# Nanobody substitutions against a baseplate assembly protein

The target is a baseplate assembly protein from Pseudomonadota, possibly just one domain of it.

Target sequence: MSGMNVSTGKALTGMDHIKQSITDILTTPLGSRVMRREYGSLLPSLIDQPLNGATLLRAYSAVVVAINEWEPRIRLERIVKLVNSDKPGTALLEMDVVHVSGTTATAQRIAVSISNGGAI

Starting nanobody (both chains are numbered sequentially): QLQLVESGGGLVQAGGSLRLSCTASGSIKNAGWFRQGPGKEREFVAVIFWPNGNNYYVDSVKGRFTISRDNAKNTLYLQMNSLKSEDTAVYYCAARAYYRFDFDYWGKGTRVTVSS

Backbone model:
Amino acid sequence: MSGMNVSTGKALTGMDHIKQSITDILTTPLGSRVMRREYGSLLPSLIDQPLNGATLLRAYSAVVVAINEWEPRIRLERIVKLVNSDKPGTALLEMDVVHVSGTTATAQRIAVSISNGGAI
Amino acid sequence: QLQLVESGGGLVQAGGSLRLSCTASGSIKNAGWFRQGPGKEREFVAVIFWPNGNNYYVDSVKGRFTISRDNAKNTLYLQMNSLKSEDTAVYYCAARAYYRFDFDYWGKGTRVTVSS
Repeated sequence: MSGMNVSTGKALTGMDHIKQSITDILTTPLGSRVMRREYGSLLPSLIDQPLNGATLLRAYSAVVVAINEWEPRIRLERIVKLVNSDKPGTALLEMDVVHVSGTTATAQRIAVSISNGGAI
Repeated sequence: QLQLVESGGGLVQAGGSLRLSCTASGSIKNAGWFRQGPGKEREFVAVIFWPNGNNYYVDSVKGRFTISRDNAKNTLYLQMNSLKSEDTAVYYCAARAYYRFDFDYWGKGTRVTVSS
């Protein structure tokens, strides 16, 4: 279930679950889960500042580490875009990933919006 | 306090190879290599994870650079092949300890110069 046209729905259903998981991982502050204190990422603490220079490097590293630790269904190939959005405390993340399911590996580009919990 | 010491930098011809080493004084959760070229901002190069050995590379070095580790020596390596002039930079080893959430520990850097 992968590599299919986005208009079919079936590949999107599988990838939609993965996108939801990635969004949850990246928006969950580290230490915020009682039974999983390491679950999440540093991104919530970083994206309320301009993503440039050192802050961008930290955010980039946080994405790589968190996805590797918590989303085993994909391999992160490239971060295409990681930028602040118009909304405070929100960032746009675009990535190339490879989804591995059984013997099938499918490359896709995905985009997620990351919010630091203050996005009410 | 975790100390990181890089070595192996130097002058190399384009197309050549170089291996960087980074020795850590304590336990590491993740470690990787970063670099800063002349007049550029510091950038991510590669990271390797404990214990599974998973890795990630920035796109510009994929297929040319290989990150690895030797747990017995507590040492991280970066094998750099097919070097290009744009690989000229100070290379930094950085690490996250088990009780830390960020790459908080940095070496002083080792210089790599790729001549044409």

All structures and binding outcomes here come from computation, not from experiment.

1. The first candidate makes the substitution F49L in the starting design, where the binder's Phe49 rests against Val64, Val65 and Asn68 on a target helix. It ranks far lower, and the model cannot place it reliably. Leucine keeps the hydrophobic character but may fit this patch less well than a flat ring.

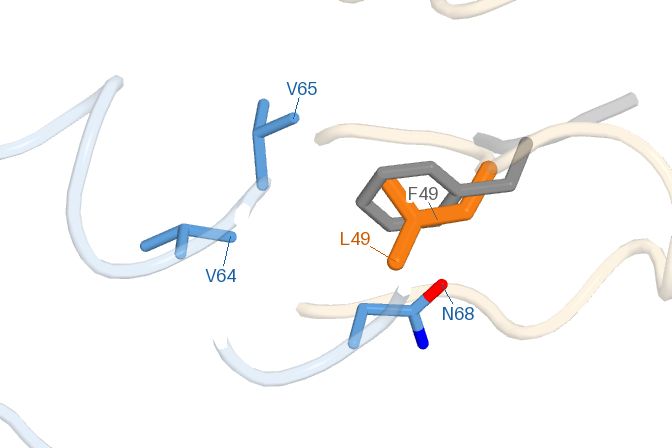
F49L overlaid on the earlier pose near target Val64, Val65 and Asn68, with the old side chain gray, the new one orange and target residues blue. The close-ups each come from a single predicted structure, whose polar contacts are dashed; the discussion ignores those that don't recur across predictions.

2. N30K replaces a binder asparagine that only grazes target Val65 and Glu69. By the model, this candidate is much less likely to bind. No dependable structure emerges. Lysine could in principle pair with Glu69, but its length may be hard to accommodate.

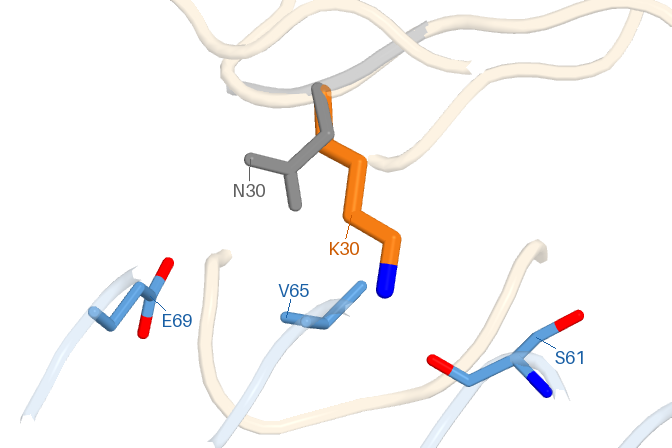
N30K overlaid on the earlier pose, beside target Ser61, Val65 and Glu69.

3. N30R puts arginine at the same spot, at the edge of target Val65 and Glu69. The substitution is predicted to destabilize the complex greatly. Its contacts are uncertain, but the result again suggests that a long, positive side chain fits poorly here.

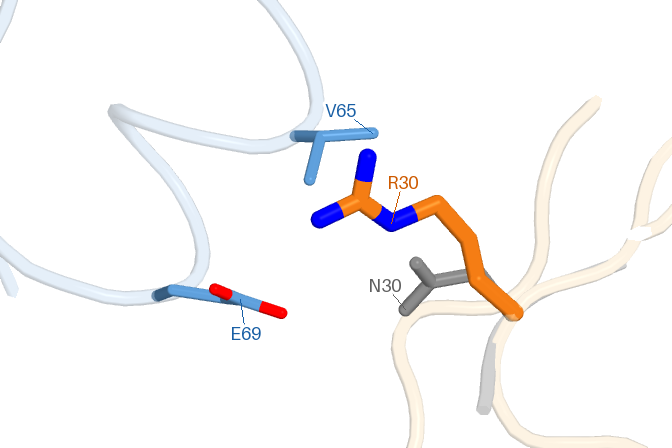
N30R on the earlier pose, with target Val65 and Glu69.

4. This candidate combines K29Y, F49T, N54I and F101S. The binder's Lys29 forms a salt bridge with target Glu38, Phe49 covers the valine patch, Asn54 skims target Asn68, and Phe101 lies against target Leu30 and Leu42. Predicted binding is far weaker, with no trustworthy pose. Losing a charge pair along with aromatic packing may be responsible, but the effects cannot be separated.

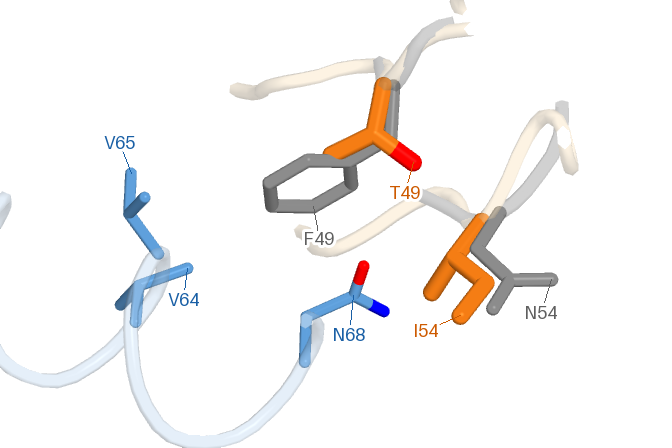
F49T and N54I on the earlier pose, near target Val64, Val65 and Asn68.

5. F49W enlarges the binder ring that meets target Val64, Val65 and Asn68. The candidate ranks far below the start and has no settled placement. Aromatic character alone is evidently insufficient, and tryptophan may be too bulky.

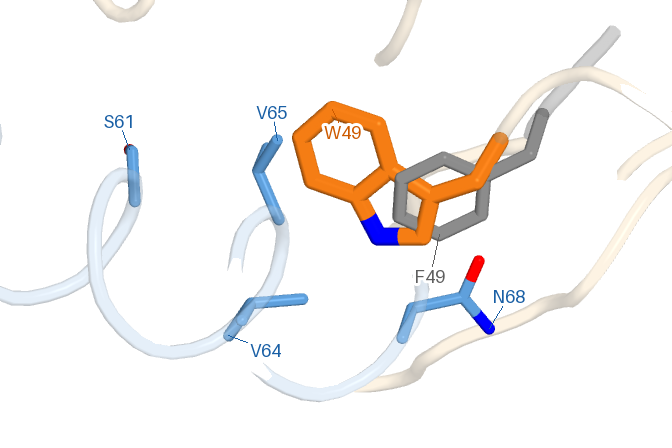
F49W overlaid on the earlier pose, with target Ser61, Val64, Val65 and Asn68.

6. F103K swaps out the binder phenylalanine that sits on target Ser61 and Val65. The model finds binding much less likely and offers no reliable structure. Lysine probably sacrifices ring packing while bringing a charge against an uncharged patch.

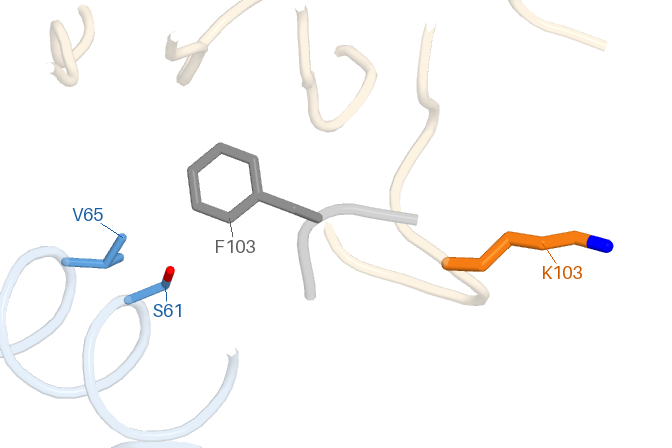
F103K on the earlier pose, beside target Ser61 and Val65.

7. F103Y keeps that ring against target Ser61 and Val65 and adds a hydroxyl. This is predicted to destabilize the complex severely. Without a credible pose the reason is a guess, but the hydroxyl may lack room or a hydrogen-bond partner.

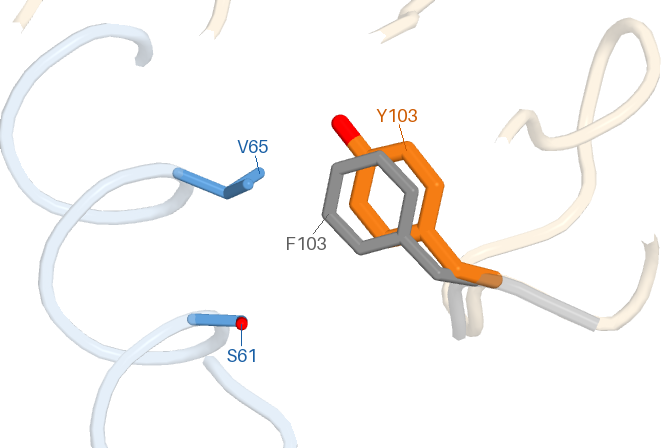
F103Y on the earlier pose, beside target Ser61 and Val65.

8. F49Y, F101D, D102N and F103Y arrive together. The binder's Phe49 and Phe103 share target Val65, Phe101 meets target Leu30 and Leu42, and Asp102 touches Leu42 while forming a salt bridge with target Arg58. The combination ranks far lower and cannot be positioned with confidence. F103Y was very costly alone and could suffice to explain this, so little can be inferred about the others.

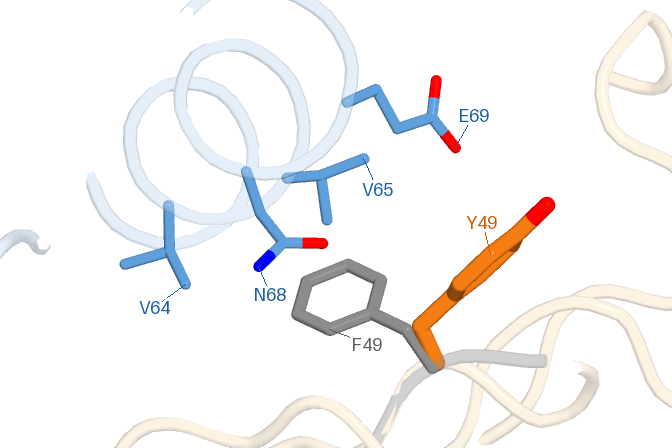
F49Y overlaid on the earlier pose, with target Val64, Val65, Asn68 and Glu69.

9. F101V shrinks the binder side chain lying across target Leu30 and Leu42. The ranking is essentially unchanged, and the start remains the best design so far. Val101 still reaches Leu30 but not Leu42, which suggests that the full ring is dispensable.

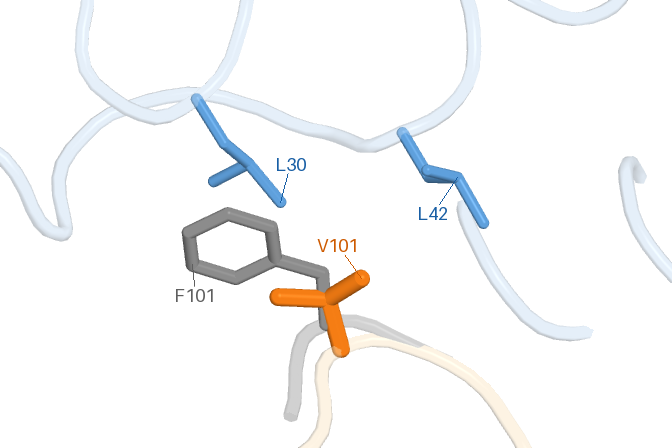
F101V with target Leu30 and Leu42.

10. K29R exchanges the binder lysine paired with target Glu38 for another positive residue. The candidate is predicted to bind more tightly and becomes the best design so far. Arg29 forms its salt bridge with target Glu69 instead. Arginine's longer reach and broad charged group may give it more ways to engage these acidic residues.

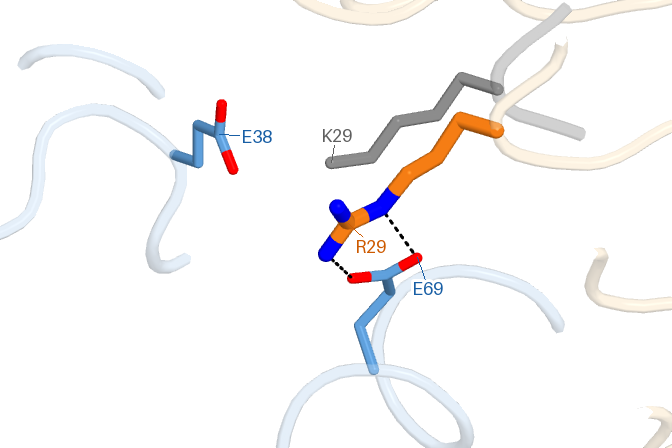
K29R with target Glu38 and Glu69.

11. With Arg29 carried forward, the next candidate adds N30W, F49K, F101W and D102Q. The binder's Asn30 and Phe49 face the helix around target Val65, Phe101 meets target Leu30 and Leu42, and Asp102 pairs with target Arg58. Binding is far less likely by the model, which finds no convincing arrangement. Added bulk, a charge beside the target valines and the loss of the Arg58 salt bridge are all plausible causes.

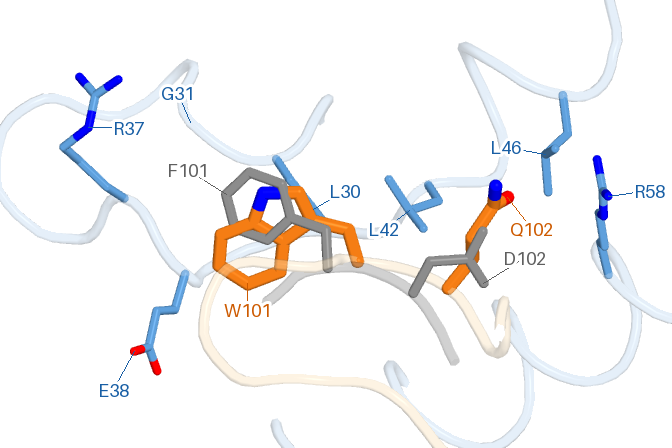
F101W and D102Q among target residues including Leu30, Arg37, Glu38, Leu42 and Arg58.

12. F49S replaces the binder ring on target Val64, Val65 and Asn68 with a small polar side chain. It is predicted to stabilize the complex and joins Arg29 in the best design so far. Ser49 has no lasting target contact, but the binder's Asn30 now packs against target Val65, and its Asn54 settles on target Asn68 and hydrogen-bonds to that residue's backbone. Binder Phe101 loses target Leu42. Serine may free enough space for neighbors to close in, which leucine and tryptophan would not.

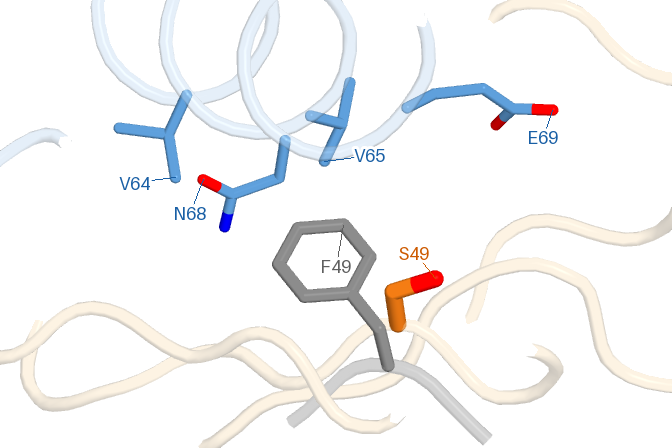
F49S with target Val64, Val65, Asn68 and Glu69.

13. D102L changes the binder aspartate that touches target Leu42 and pairs with target Arg58. Predicted binding becomes much weaker, and no reliable pose remains. Leucine might suit Leu42, but it cannot form a salt bridge, so the negative charge probably matters here.

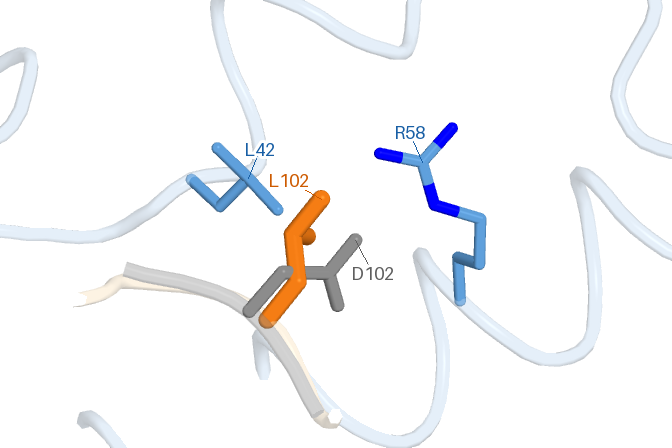
D102L overlaid on the earlier pose, with target Leu42 and Arg58.

14. This candidate carries N52Y, N54Y, Y56F and R96W. The binder's Asn52 brushes target Asn68, Asn54 bonds to that residue's backbone, and Arg96 pairs with target Glu69. Binder Tyr56 nestles among target Tyr60, Val64, Leu76, Glu77 and Arg78, hydrogen-bonding to Tyr60 and the backbone of target Ile79. The result ranks far lower, with its placement unresolved. Added aromatic bulk and lost polar interactions may both contribute, though no single substitution can be blamed.

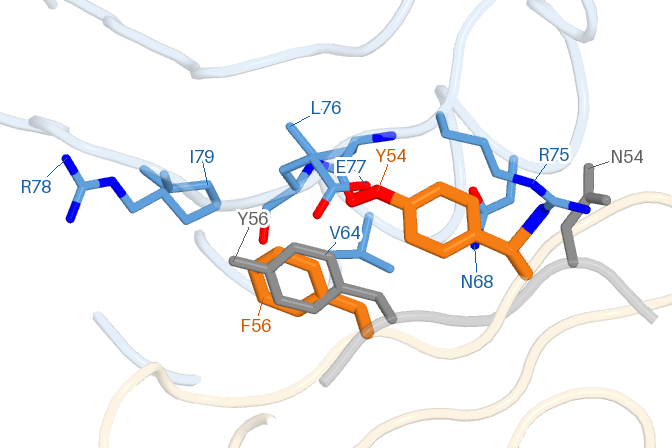
Y56F and N54Y with target Val64, Asn68 and the stretch from Arg75 to Ile79.

15. N30Y replaces the binder asparagine that now rests on target Val65. By the model, the candidate is less likely to bind. Tyr30 keeps Val65 and hydrogen-bonds to target Asn68 and Glu69, but binder Asn54 loses its hold on Asn68, and binder Asp59 loses its salt bridge with target Arg78. The larger residue seems to gain local contacts by shifting the rest of the interface, consistent with the results for lysine and arginine.

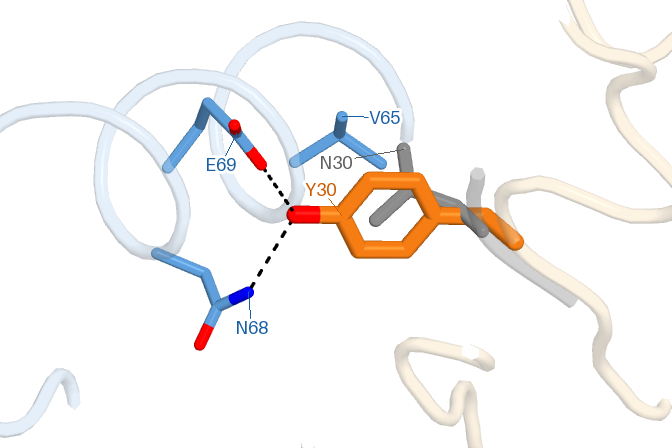
N30Y with target Val65, Asn68 and Glu69.

16. S49N, P51N, N55T and F101S are made together. The binder's Ser49 and Pro51 have no persistent target contact, Asn55 grazes target Asn68, and Phe101 leans on target Leu30. The candidate ranks higher, and all four substitutions enter the best design so far. In the binder, Asn49 hydrogen-bonds to target Glu69, Asn51 remains without a steady partner, and Thr55 and Ser101 only skim target Asn68 and Leu42, respectively. Binder Arg96 gains packing against target Val65, as does Tyr99 against target Arg37 and Glu38. Meanwhile, binder Arg29 and Tyr56 let go of target Glu69 and Glu77, respectively. The new bond and packing may outweigh those losses, but the credit belongs to the set.

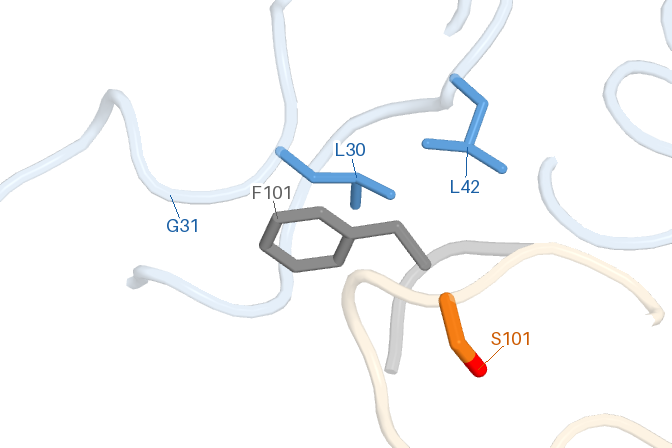
F101S with target Leu30, Gly31 and Leu42.

17. The next substitutions are R29P, Y56M, R96N and S101T. The binder's Arg29 now pairs with target Glu38, Arg96 lies on target Val65, and Ser101 brushes target Leu42. Binder Tyr56 contacts target Val64, Leu76 and Arg78 and bonds to the Ile79 backbone. The set is predicted to destabilize the complex greatly, leaving no dependable structure. A lost salt bridge, lost tyrosine contacts or proline's constraint on the loop could each contribute.

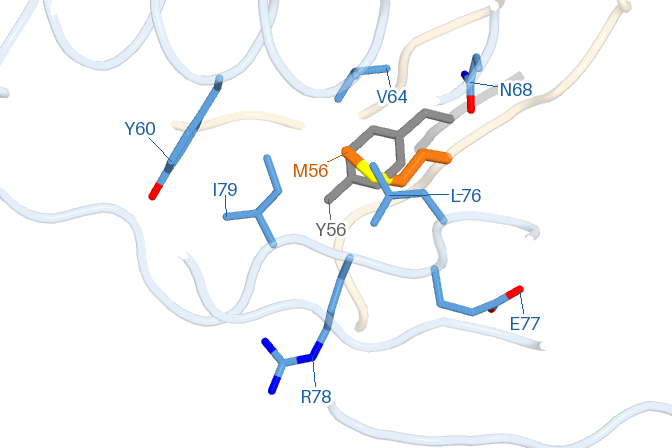
Y56M with target Tyr60, Val64, Asn68 and the strand from Leu76 to Ile79.

The best design overall is candidate 16, which ranks far higher than the start and has a confidently predicted interface. Its net substitutions are K29R, F49N, P51N, N55T and F101S.

Final sequence: QLQLVESGGGLVQAGGSLRLSCTASGSIRNAGWFRQGPGKEREFVAVINWNNGNTYYVDSVKGRFTISRDNAKNTLYLQMNSLKSEDTAVYYCAARAYYRSDFDYWGKGTRVTVSS

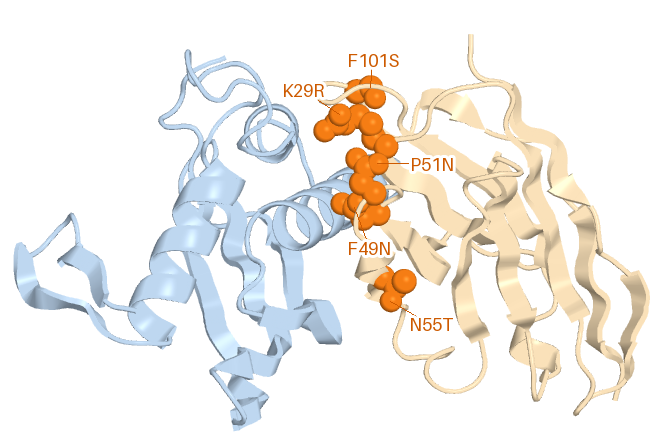
The final complex, with the target pale blue, the binder pale orange and side chains that differ from the start shown as orange spheres.

The predictions favor a binder that covers the target helix from Leu57 to Val65 with mostly hydrophobic side chains. The binder's Phe34, Phe44, Val47 and Phe103 do this in the final model, while its Tyr56 links target Val64 to the neighboring strand. Among these, only position 103 is tested alone, and it strongly prefers phenylalanine to lysine or tyrosine.

Around that core, the predictions favor complementary charges: binder Asp102 opposite target Arg58, and arginine at binder position 29 within reach of target Glu38 or Glu69. The binder's Asp59 and Lys62 also pair with target Arg78 and Glu77, though neither is varied.

Near target Val65, Asn68 and Glu69, compact polar residues fare best: serine or, in combination with other changes, asparagine at binder position 49, alongside Asn30, Asn52 and Asn54. Binder position 101 can do without its ring. The choices to avoid, by the model, are long or bulky side chains at 30, leucine or tryptophan at 49, and leucine in place of the charge at 102.